The surface this nanobody covers is mostly helical, with a hydrophobic and aromatic patch bordered by serines on one side and charged side chains on another. It belongs to a bacterial phosphomevalonate dehydratase small subunit-like domain-containing protein.

Target sequence: MVTRLDVRCVVSGKCSGQVIATTQSISFWGVVDPHTGTICDPRHELFGQSVSGKVLVFPEGKGSSTGSLIMLELVRRGKAPAAIVNVVTEPILATGPIVCKHFYKQEIPVVTIDRDGFAALQTGQTVTVDSDKGWITIEK

Starting nanobody: QLQLVESGGGLVQAGGSMRLSCAASRNSGIVIYGWHRQAPGKQRELVAKILRGQPDYADSVKGRFTISRDNTKNTVYLQMNSLKVEDTAVYYCAAFSLALGRLYWGQGTQVTVSS

Backbone model:
Amino acid sequence: MVTRLDVRCVVSGKCSGQVIATTQSISFWGVVDPHTGTICDPRHELFGQSVSGKVLVFPEGKGSSTGSLIMLELVRRGKAPAAIVNVVTEPILATGPIVCKHFYKQEIPVVTIDRDGFAALQTGQTVTVDSDKGWITIEK
Amino acid sequence: QLQLVESGGGLVQAGGSMRLSCAASRNSGIVIYGWHRQAPGKQRELVAKILRGQPDYADSVKGRFTISRDNTKNTVYLQMNSLKVEDTAVYYCAAFSLALGRLYWGQGTQVTVSS
């Protein structure tokens, strides 16, 4: 049985990957190591975990131009998330995925999901994100 | 507001050379420039990009094309050597401005390579 969650497209793309989810905000500046893709803030609940290749689920990010440079470095090093899923998606969070799509031939879908869908996504699930079709499908 | 204006396209015989220019209307924190091309009936494809002075190229143009950036003129160039008929396309300059948070495209310039 496959559970389907409705989402809104912010950056088009399709991927499958394991979910890493948090209820804490993520600011890429100060939280994510741009060389490894690892959460390096010891106060963050995901400390020590890698975002690389994951479907990264968090409620909102505190965007900044410096945080956008961290995302660009992650993209350049091949350590970026496979997808980004937010309740509130600030436009500056789309920076890395836009650069990746247009300059690195790699899709990193970015989608907005409501609170019920956000609660349904749990760390360790395997999901497919299809931002153009407007859904996330959860596999067993 | 940022505008990108391409110039330098035109008709060239196979084996020839051509240099495209893309002038940005202002220095707006552009972190990456790229040249894309679209041949008739085909999808737009990245040809070359330059991020903080580091160039990179599509396999189809490596060794023949060179991307470079002149920060004093807010201009990026594409030097195209050993041109082939299959290089015929509309060439678009693209730039991402971190300061403005947006992707910008030029209007495109036609390059036609005749045999």

Every structure here, and every gain, loss or tie, is computed rather than measured. Numbering is sequential along each chain and follows no antibody scheme. Each candidate is built on and compared with the reference, the best design so far, beginning with the starting nanobody.

## Candidate 1

Q: What is the expected affinity change for the I32L, L98G variant?

A: An increase, so it becomes the reference. In CDR1, Leu32 keeps the isoleucine's contact with target Phe103 but loses Val99. In CDR3, Leu98 lies against target Ser65, Ser68 and Leu69, a region glycine only grazes. Binder Phe96 now reaches target Ser68, Leu69 and Leu72, perhaps using the vacated room, though neither substitution is tested alone.

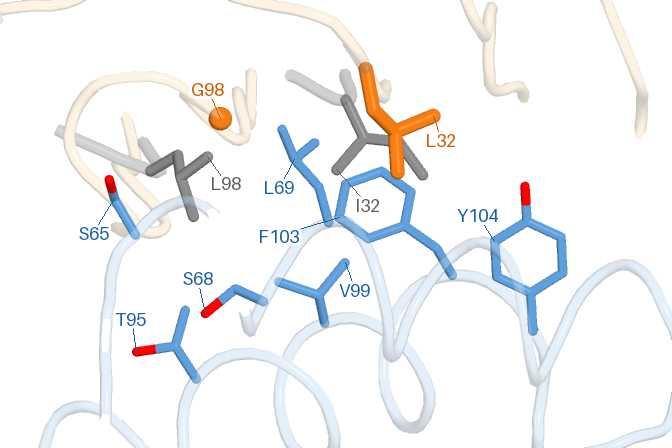
L98G and I32L near target Ser65, Leu69 and Phe103, with old side chains gray, new ones orange and target residues blue. Throughout, dashed lines are the polar contacts of just the one model drawn; the description keeps to bonds found in a majority of the models.

## Candidate 2

Q: Is the A94I, F96Q, G98L variant predicted to bind more strongly or more weakly than the reference?

A: Much more weakly. In the reference, binder Ala94 meets target Phe103, while Phe96 spans target Ser68, Leu69, Leu72, Thr95 and Val99. The variant cannot be placed reliably, so its contacts are unknown. Trading that central ring for a polar amide is a plausible cause.

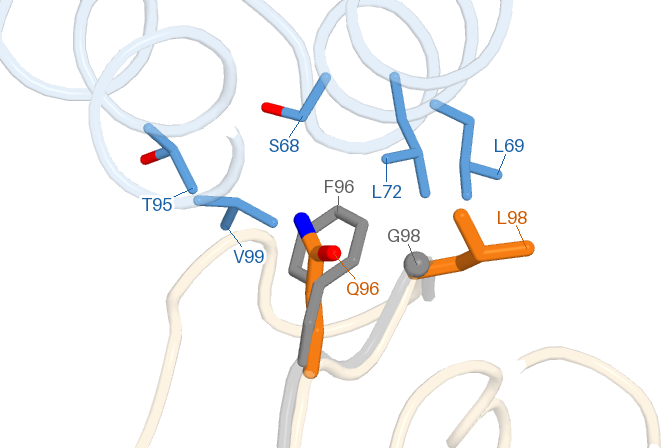
F96Q and G98L, laid onto the reference pose, near target Ser68, Leu69, Leu72 and Val99.

## Candidate 3

Q: Plainly, do L32I, K49T and G101Q help or harm predicted binding?

A: They help, and all three carry forward. Gly101 in CDR3 offers only a backbone hydrogen bond to target Thr95. Glutamine hydrogen-bonds to target Ser68 and the Ser65 backbone and touches Ile92 and Thr95, suggesting that an amide suits this polar edge. Ile32 adds target Leu72 and Tyr104, while Thr49 gives up lysine's bond to the target Phe103 backbone. The credit belongs to the set.

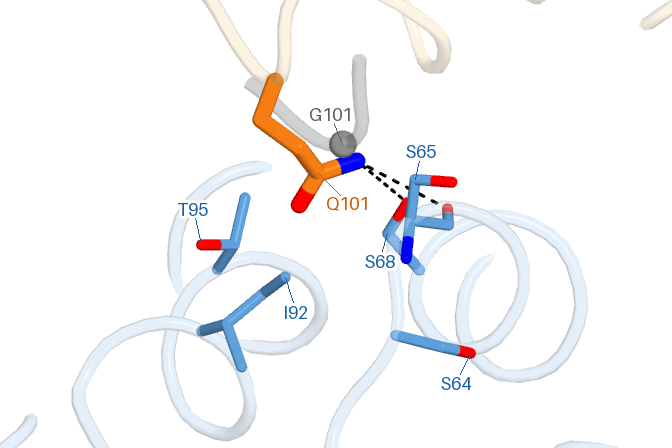
G101Q beside target Ser65, Ser68, Ile92 and Thr95.

## Candidate 4

Q: What happens to modelled affinity when Q54H and G98L are introduced?

A: It rises, giving a new reference. Leu98 covers target Ser65 and Leu69, where glycine only brushes Ser65. In CDR2, His54 rests against target Arg76 as glutamine does, and binder Arg52 gains a salt bridge to target Glu73. Both the extra packing and the charge pair may contribute.

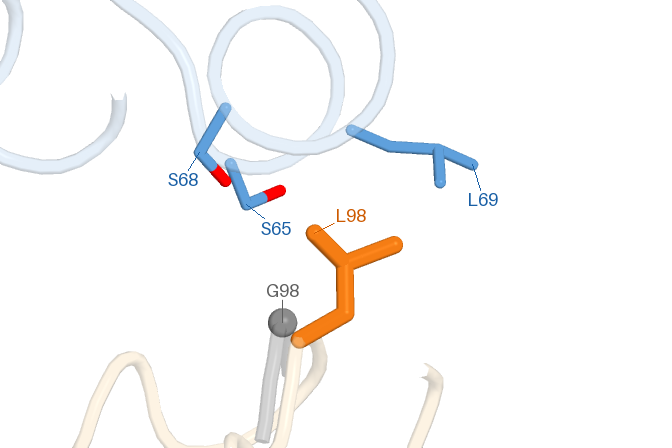
G98L beside target Ser65, Ser68 and Leu69.

## Candidate 5

Q: What affinity change should we expect from I32Y with L103N?

A: A large decrease. In the reference, binder Ile32 contacts target Leu72, Phe103 and Tyr104, and binder Leu103 contacts target His102 and Phe103. No dependable arrangement emerges for the variant. Tyrosine may crowd the aromatic patch, and asparagine may be too polar to cover it.

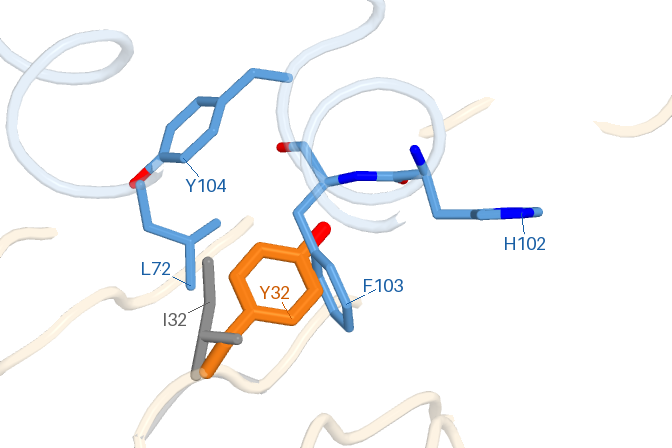
I32Y, laid onto the reference pose, near target Leu72, Phe103 and Tyr104.

## Candidate 6

Q: Is the T49I, L51I, L103V variant a stronger or weaker binder in the model?

A: Far weaker. Leu51 lies across target Leu72, Glu73 and Arg76, whereas Ile51 meets only Leu69. Ile49 adds target Phe103 and Val103 keeps leucine's partners, but framework His36 loses its hydrogen bond to the target His102 backbone. These modest changes in shape appear to alter how the whole binder sits.

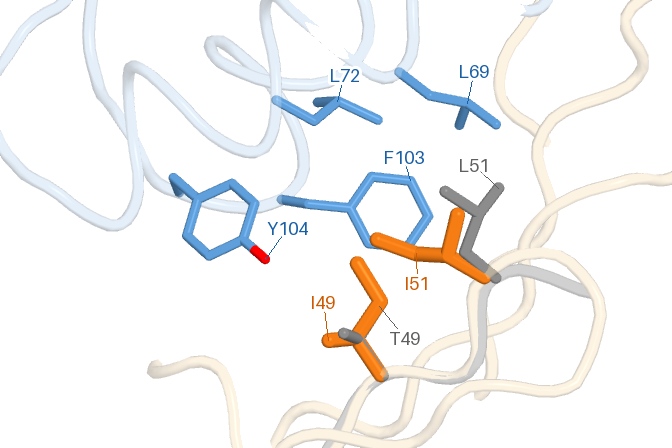
L51I and T49I near target Leu69, Leu72, Phe103 and Tyr104, with the old binder laid onto the new pose.

## Candidate 7

Q: Do L51Y, A95V and L103I help or harm computed binding?

A: Neither, really, and the reference stays. Tyr51 retains target Leu72 and Arg76 and hydrogen-bonds to Glu73. Val95, like alanine, only skims target Phe103, and Ile103 adds target Val99 to leucine's contacts. The existing packing largely survives, and the additions bring no net benefit.

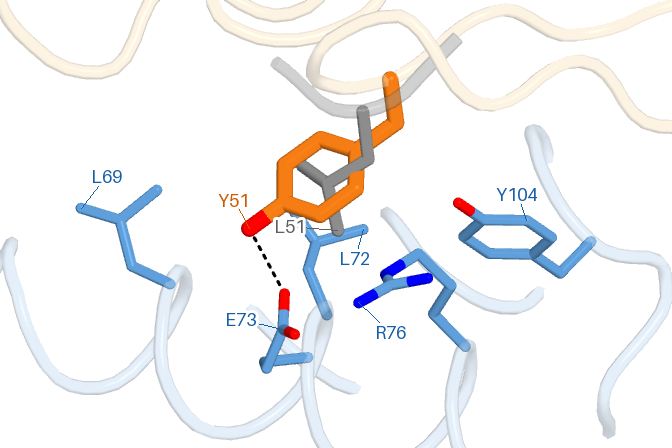
L51Y beside target Leu72, Glu73 and Arg76.

## Candidate 8

Q: What happens to predicted affinity with R52G, H54Q and Q101G?

A: It falls sharply. Gly52 loses the salt bridge to target Glu73, and Gly101 loses both the hydrogen bond to target Ser68 and the contact with Ser65. Gln54 still meets target Arg76, so the glycines are the likelier cause. They remove polar interactions and may also loosen their loops.

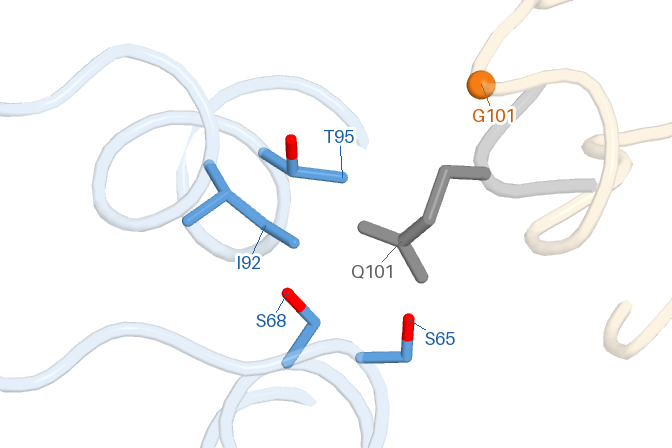
Q101G near target Ser65, Ser68, Ile92 and Thr95.

## Candidate 9

Q: What is the expected affinity change for I32L with D56P?

A: A large decrease. Binder Ile32 and Asp56 both touch target Tyr104, and neither replacement does. The bond from binder His36 to target His102 and the salt bridge from Arg52 to target Glu73 also go. Since Leu32 is part of the gain in candidate 1, proline's constraint on the CDR2 backbone is a reasonable suspect.

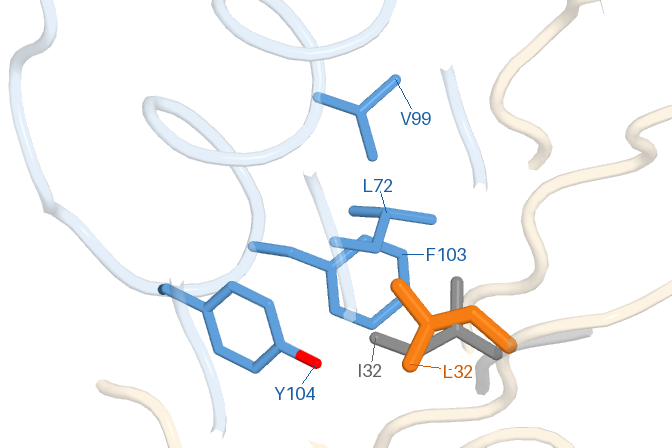
I32L near target Leu72, Phe103 and Tyr104.

## Candidate 10

Q: Is the H54E, L98T, Q101T variant predicted to be stronger or weaker than the reference?

A: Much weaker. The replaced residues contact target Arg76, Leu69, Ser65 and Ser68, and the variant's placement is too uncertain to show what survives. Threonine may be too short at 101 to reach target Ser68, and at 98 it offers less nonpolar surface than leucine.

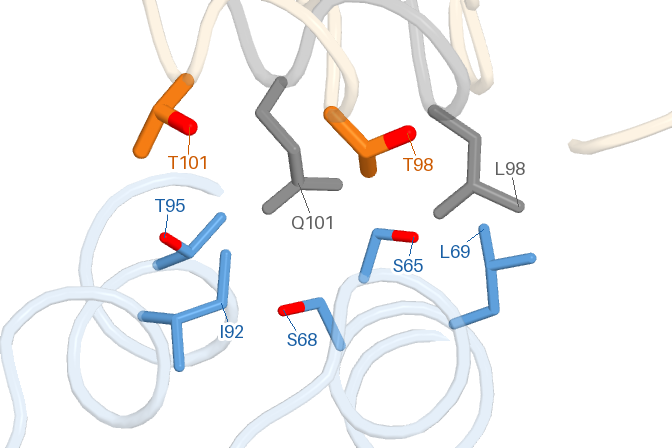
Q101T and L98T near target Ser65, Ser68 and Leu69.

## Candidate 11

Q: In plain terms, do L51K and A95W help or harm modelled binding?

A: They harm it badly. Lysine brings a positive charge to where Leu51 meets target Leu72, Glu73 and Arg76, and tryptophan adds great bulk where Ala95 scarcely reaches target Phe103. Repulsion from target Arg76 or crowding could be responsible, but there is no trustworthy structure to tell us.

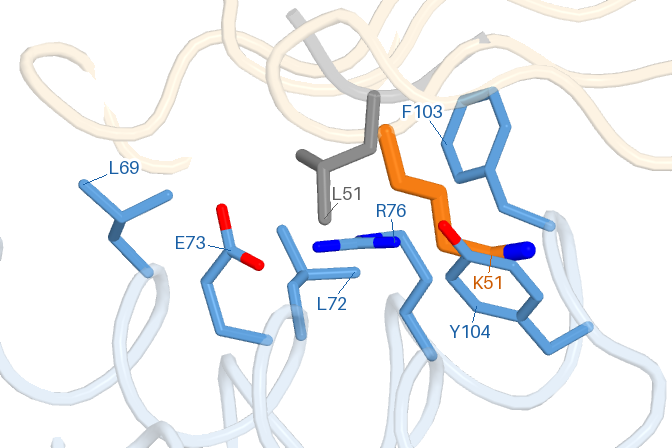
L51K, laid onto the reference pose, near target Leu72, Glu73 and Arg76.

## Candidate 12

Q: What happens to computed affinity when H54E and Q101L go in?

A: It drops steeply. Glu54 turns histidine's contact with target Arg76 into a salt bridge, and binder Asp56 gains one too. Leu101, however, cannot make glutamine's hydrogen bond to target Ser68 and only grazes Ile92 and Thr95. The new charge pairs apparently fail to offset the lost amide.

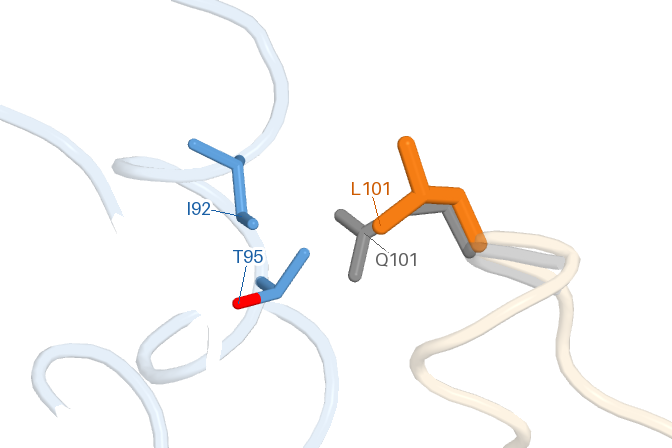
Q101L near target Ile92 and Thr95, with the old binder laid onto the new pose.

## Candidate 13

Q: What change in affinity is expected from T49K, R52L and D56E?

A: A large decrease. Lys49 adds a hydrogen bond to the target Phe103 backbone, but Leu52 forfeits the salt bridge to target Glu73, and Glu56 has less contact with target Tyr104 than aspartate. Binder Ile32 also shifts from target Leu72 and Tyr104 toward Val99, so the cost may be spread over several sites.

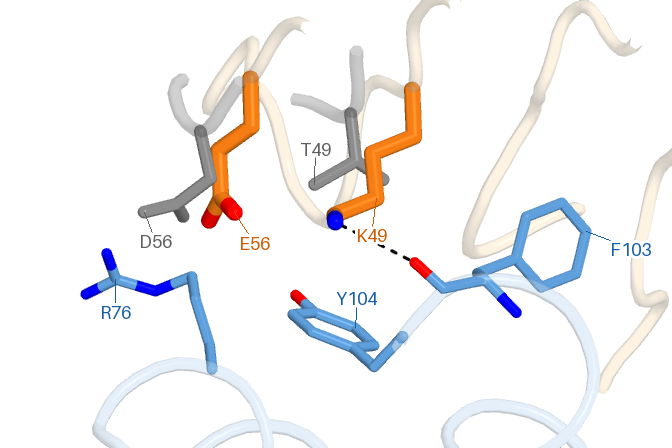
T49K and D56E near target Arg76, Phe103 and Tyr104.

## Candidate 14

Q: Does I32L with T49K make a stronger or weaker predicted binder?

A: A far weaker one. Lys49 again bonds to the target Phe103 backbone, while position 32 again loses target Leu72 and Tyr104. That pattern now appears with both isoleucine and leucine, suggesting that the long lysine keeps its neighbour from the hydrophobic patch.

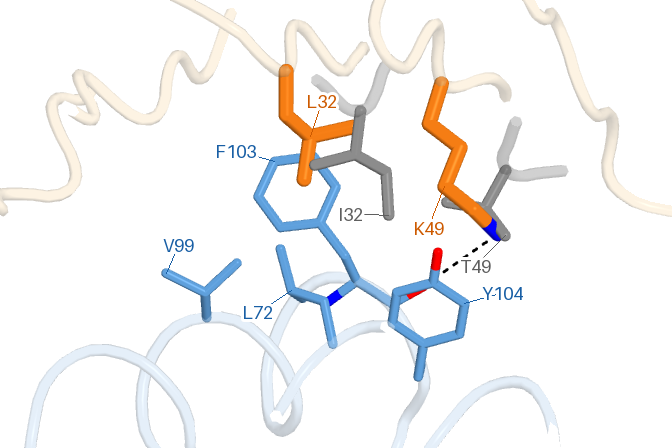
I32L and T49K near target Leu72, Phe103 and Tyr104.

## Candidate 15

Q: Do G29D, I32L and Q101N help or harm expected binding?

A: They help, and this becomes the reference. Asn101 keeps glutamine's contact with target Ser65 and hydrogen bond to Ser68, and adds Thr95. Alongside Thr49, Leu32 holds all of isoleucine's partners. Binder His36 moves its hydrogen bond from the backbone of target His102 to that of Phe103. Position 29 makes no lasting contact either way, so contacts cannot explain any part it plays.

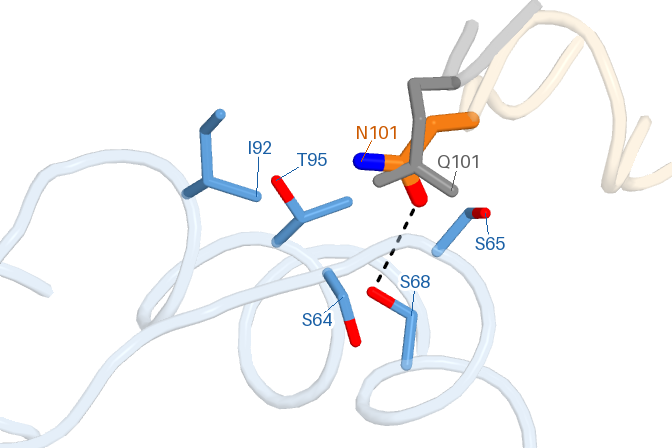
Q101N beside target Ser65, Ser68 and Thr95.

## Candidate 16

Q: What happens to predicted affinity when R52L and N101Q are introduced?

A: It holds about steady, and the reference stays. Gln101 makes the same contacts as asparagine. In this reference, Arg52 lies against target Leu69 without a salt bridge to Glu73, and leucine supplies the same packing, which may explain why it is tolerated here.

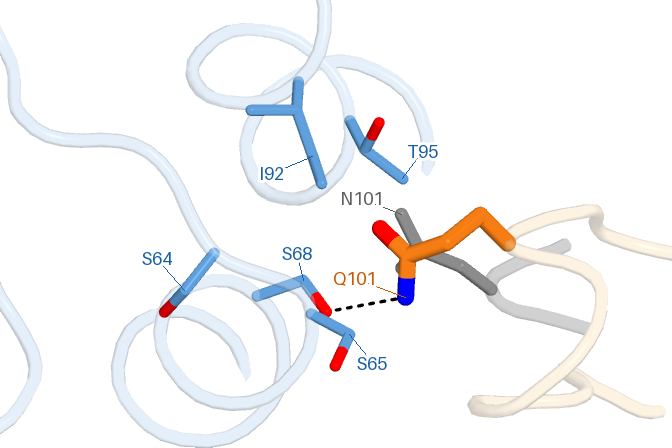
N101Q beside target Ser65, Ser68 and Thr95.

## What the target asks of a binder

Candidate 15 is the best design overall, with predicted binding far better than the start. It differs from the starting nanobody by G29D, I32L, K49T, Q54H and G101N.

Final sequence: QLQLVESGGGLVQAGGSMRLSCAASRNSDIVLYGWHRQAPGKQRELVATILRGHPDYADSVKGRFTISRDNTKNTVYLQMNSLKVEDTAVYYCAAFSLALNRLYWGQGTQVTVSS

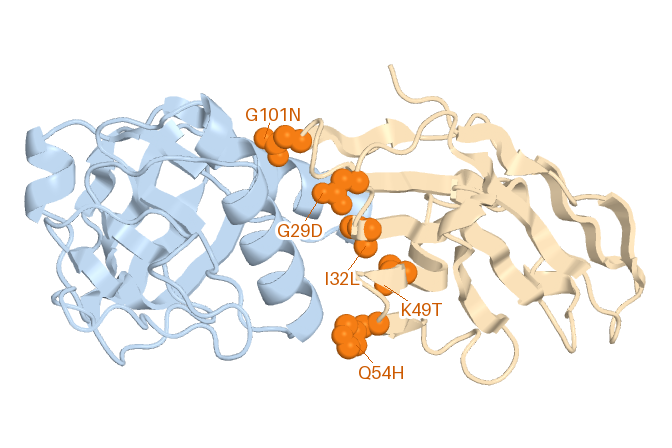
The final complex, with the target pale blue, the binder pale orange and side chains that differ from the start as orange spheres.

Because substitutions always come in groups here, preferences at single positions are inferences. The predictions favor hydrophobic cover over target Leu72, Val99, Phe103 and Tyr104, supplied by binder Phe96 and by leucine or isoleucine at 32 and 103, with a compact Thr49 and framework His36 alongside. At the serine edge, they favor asparagine or glutamine at 101 to hydrogen-bond with target Ser68, and Leu98 against target Ser65 and Leu69. Near target Glu73 and Arg76, leucine or tyrosine fits at 51, supported by His54 and Asp56, while the value of binder Arg52 depends on its setting.

The predictions disfavor combinations that put polar residues at binder positions 96 or 103, large rings at 32 or 95, lysine at 49 or 51, or proline at 56, as well as those that remove the amide at 101. An added hydrogen bond or salt bridge appears to be a poor trade when it costs that amide or the hydrophobic cover.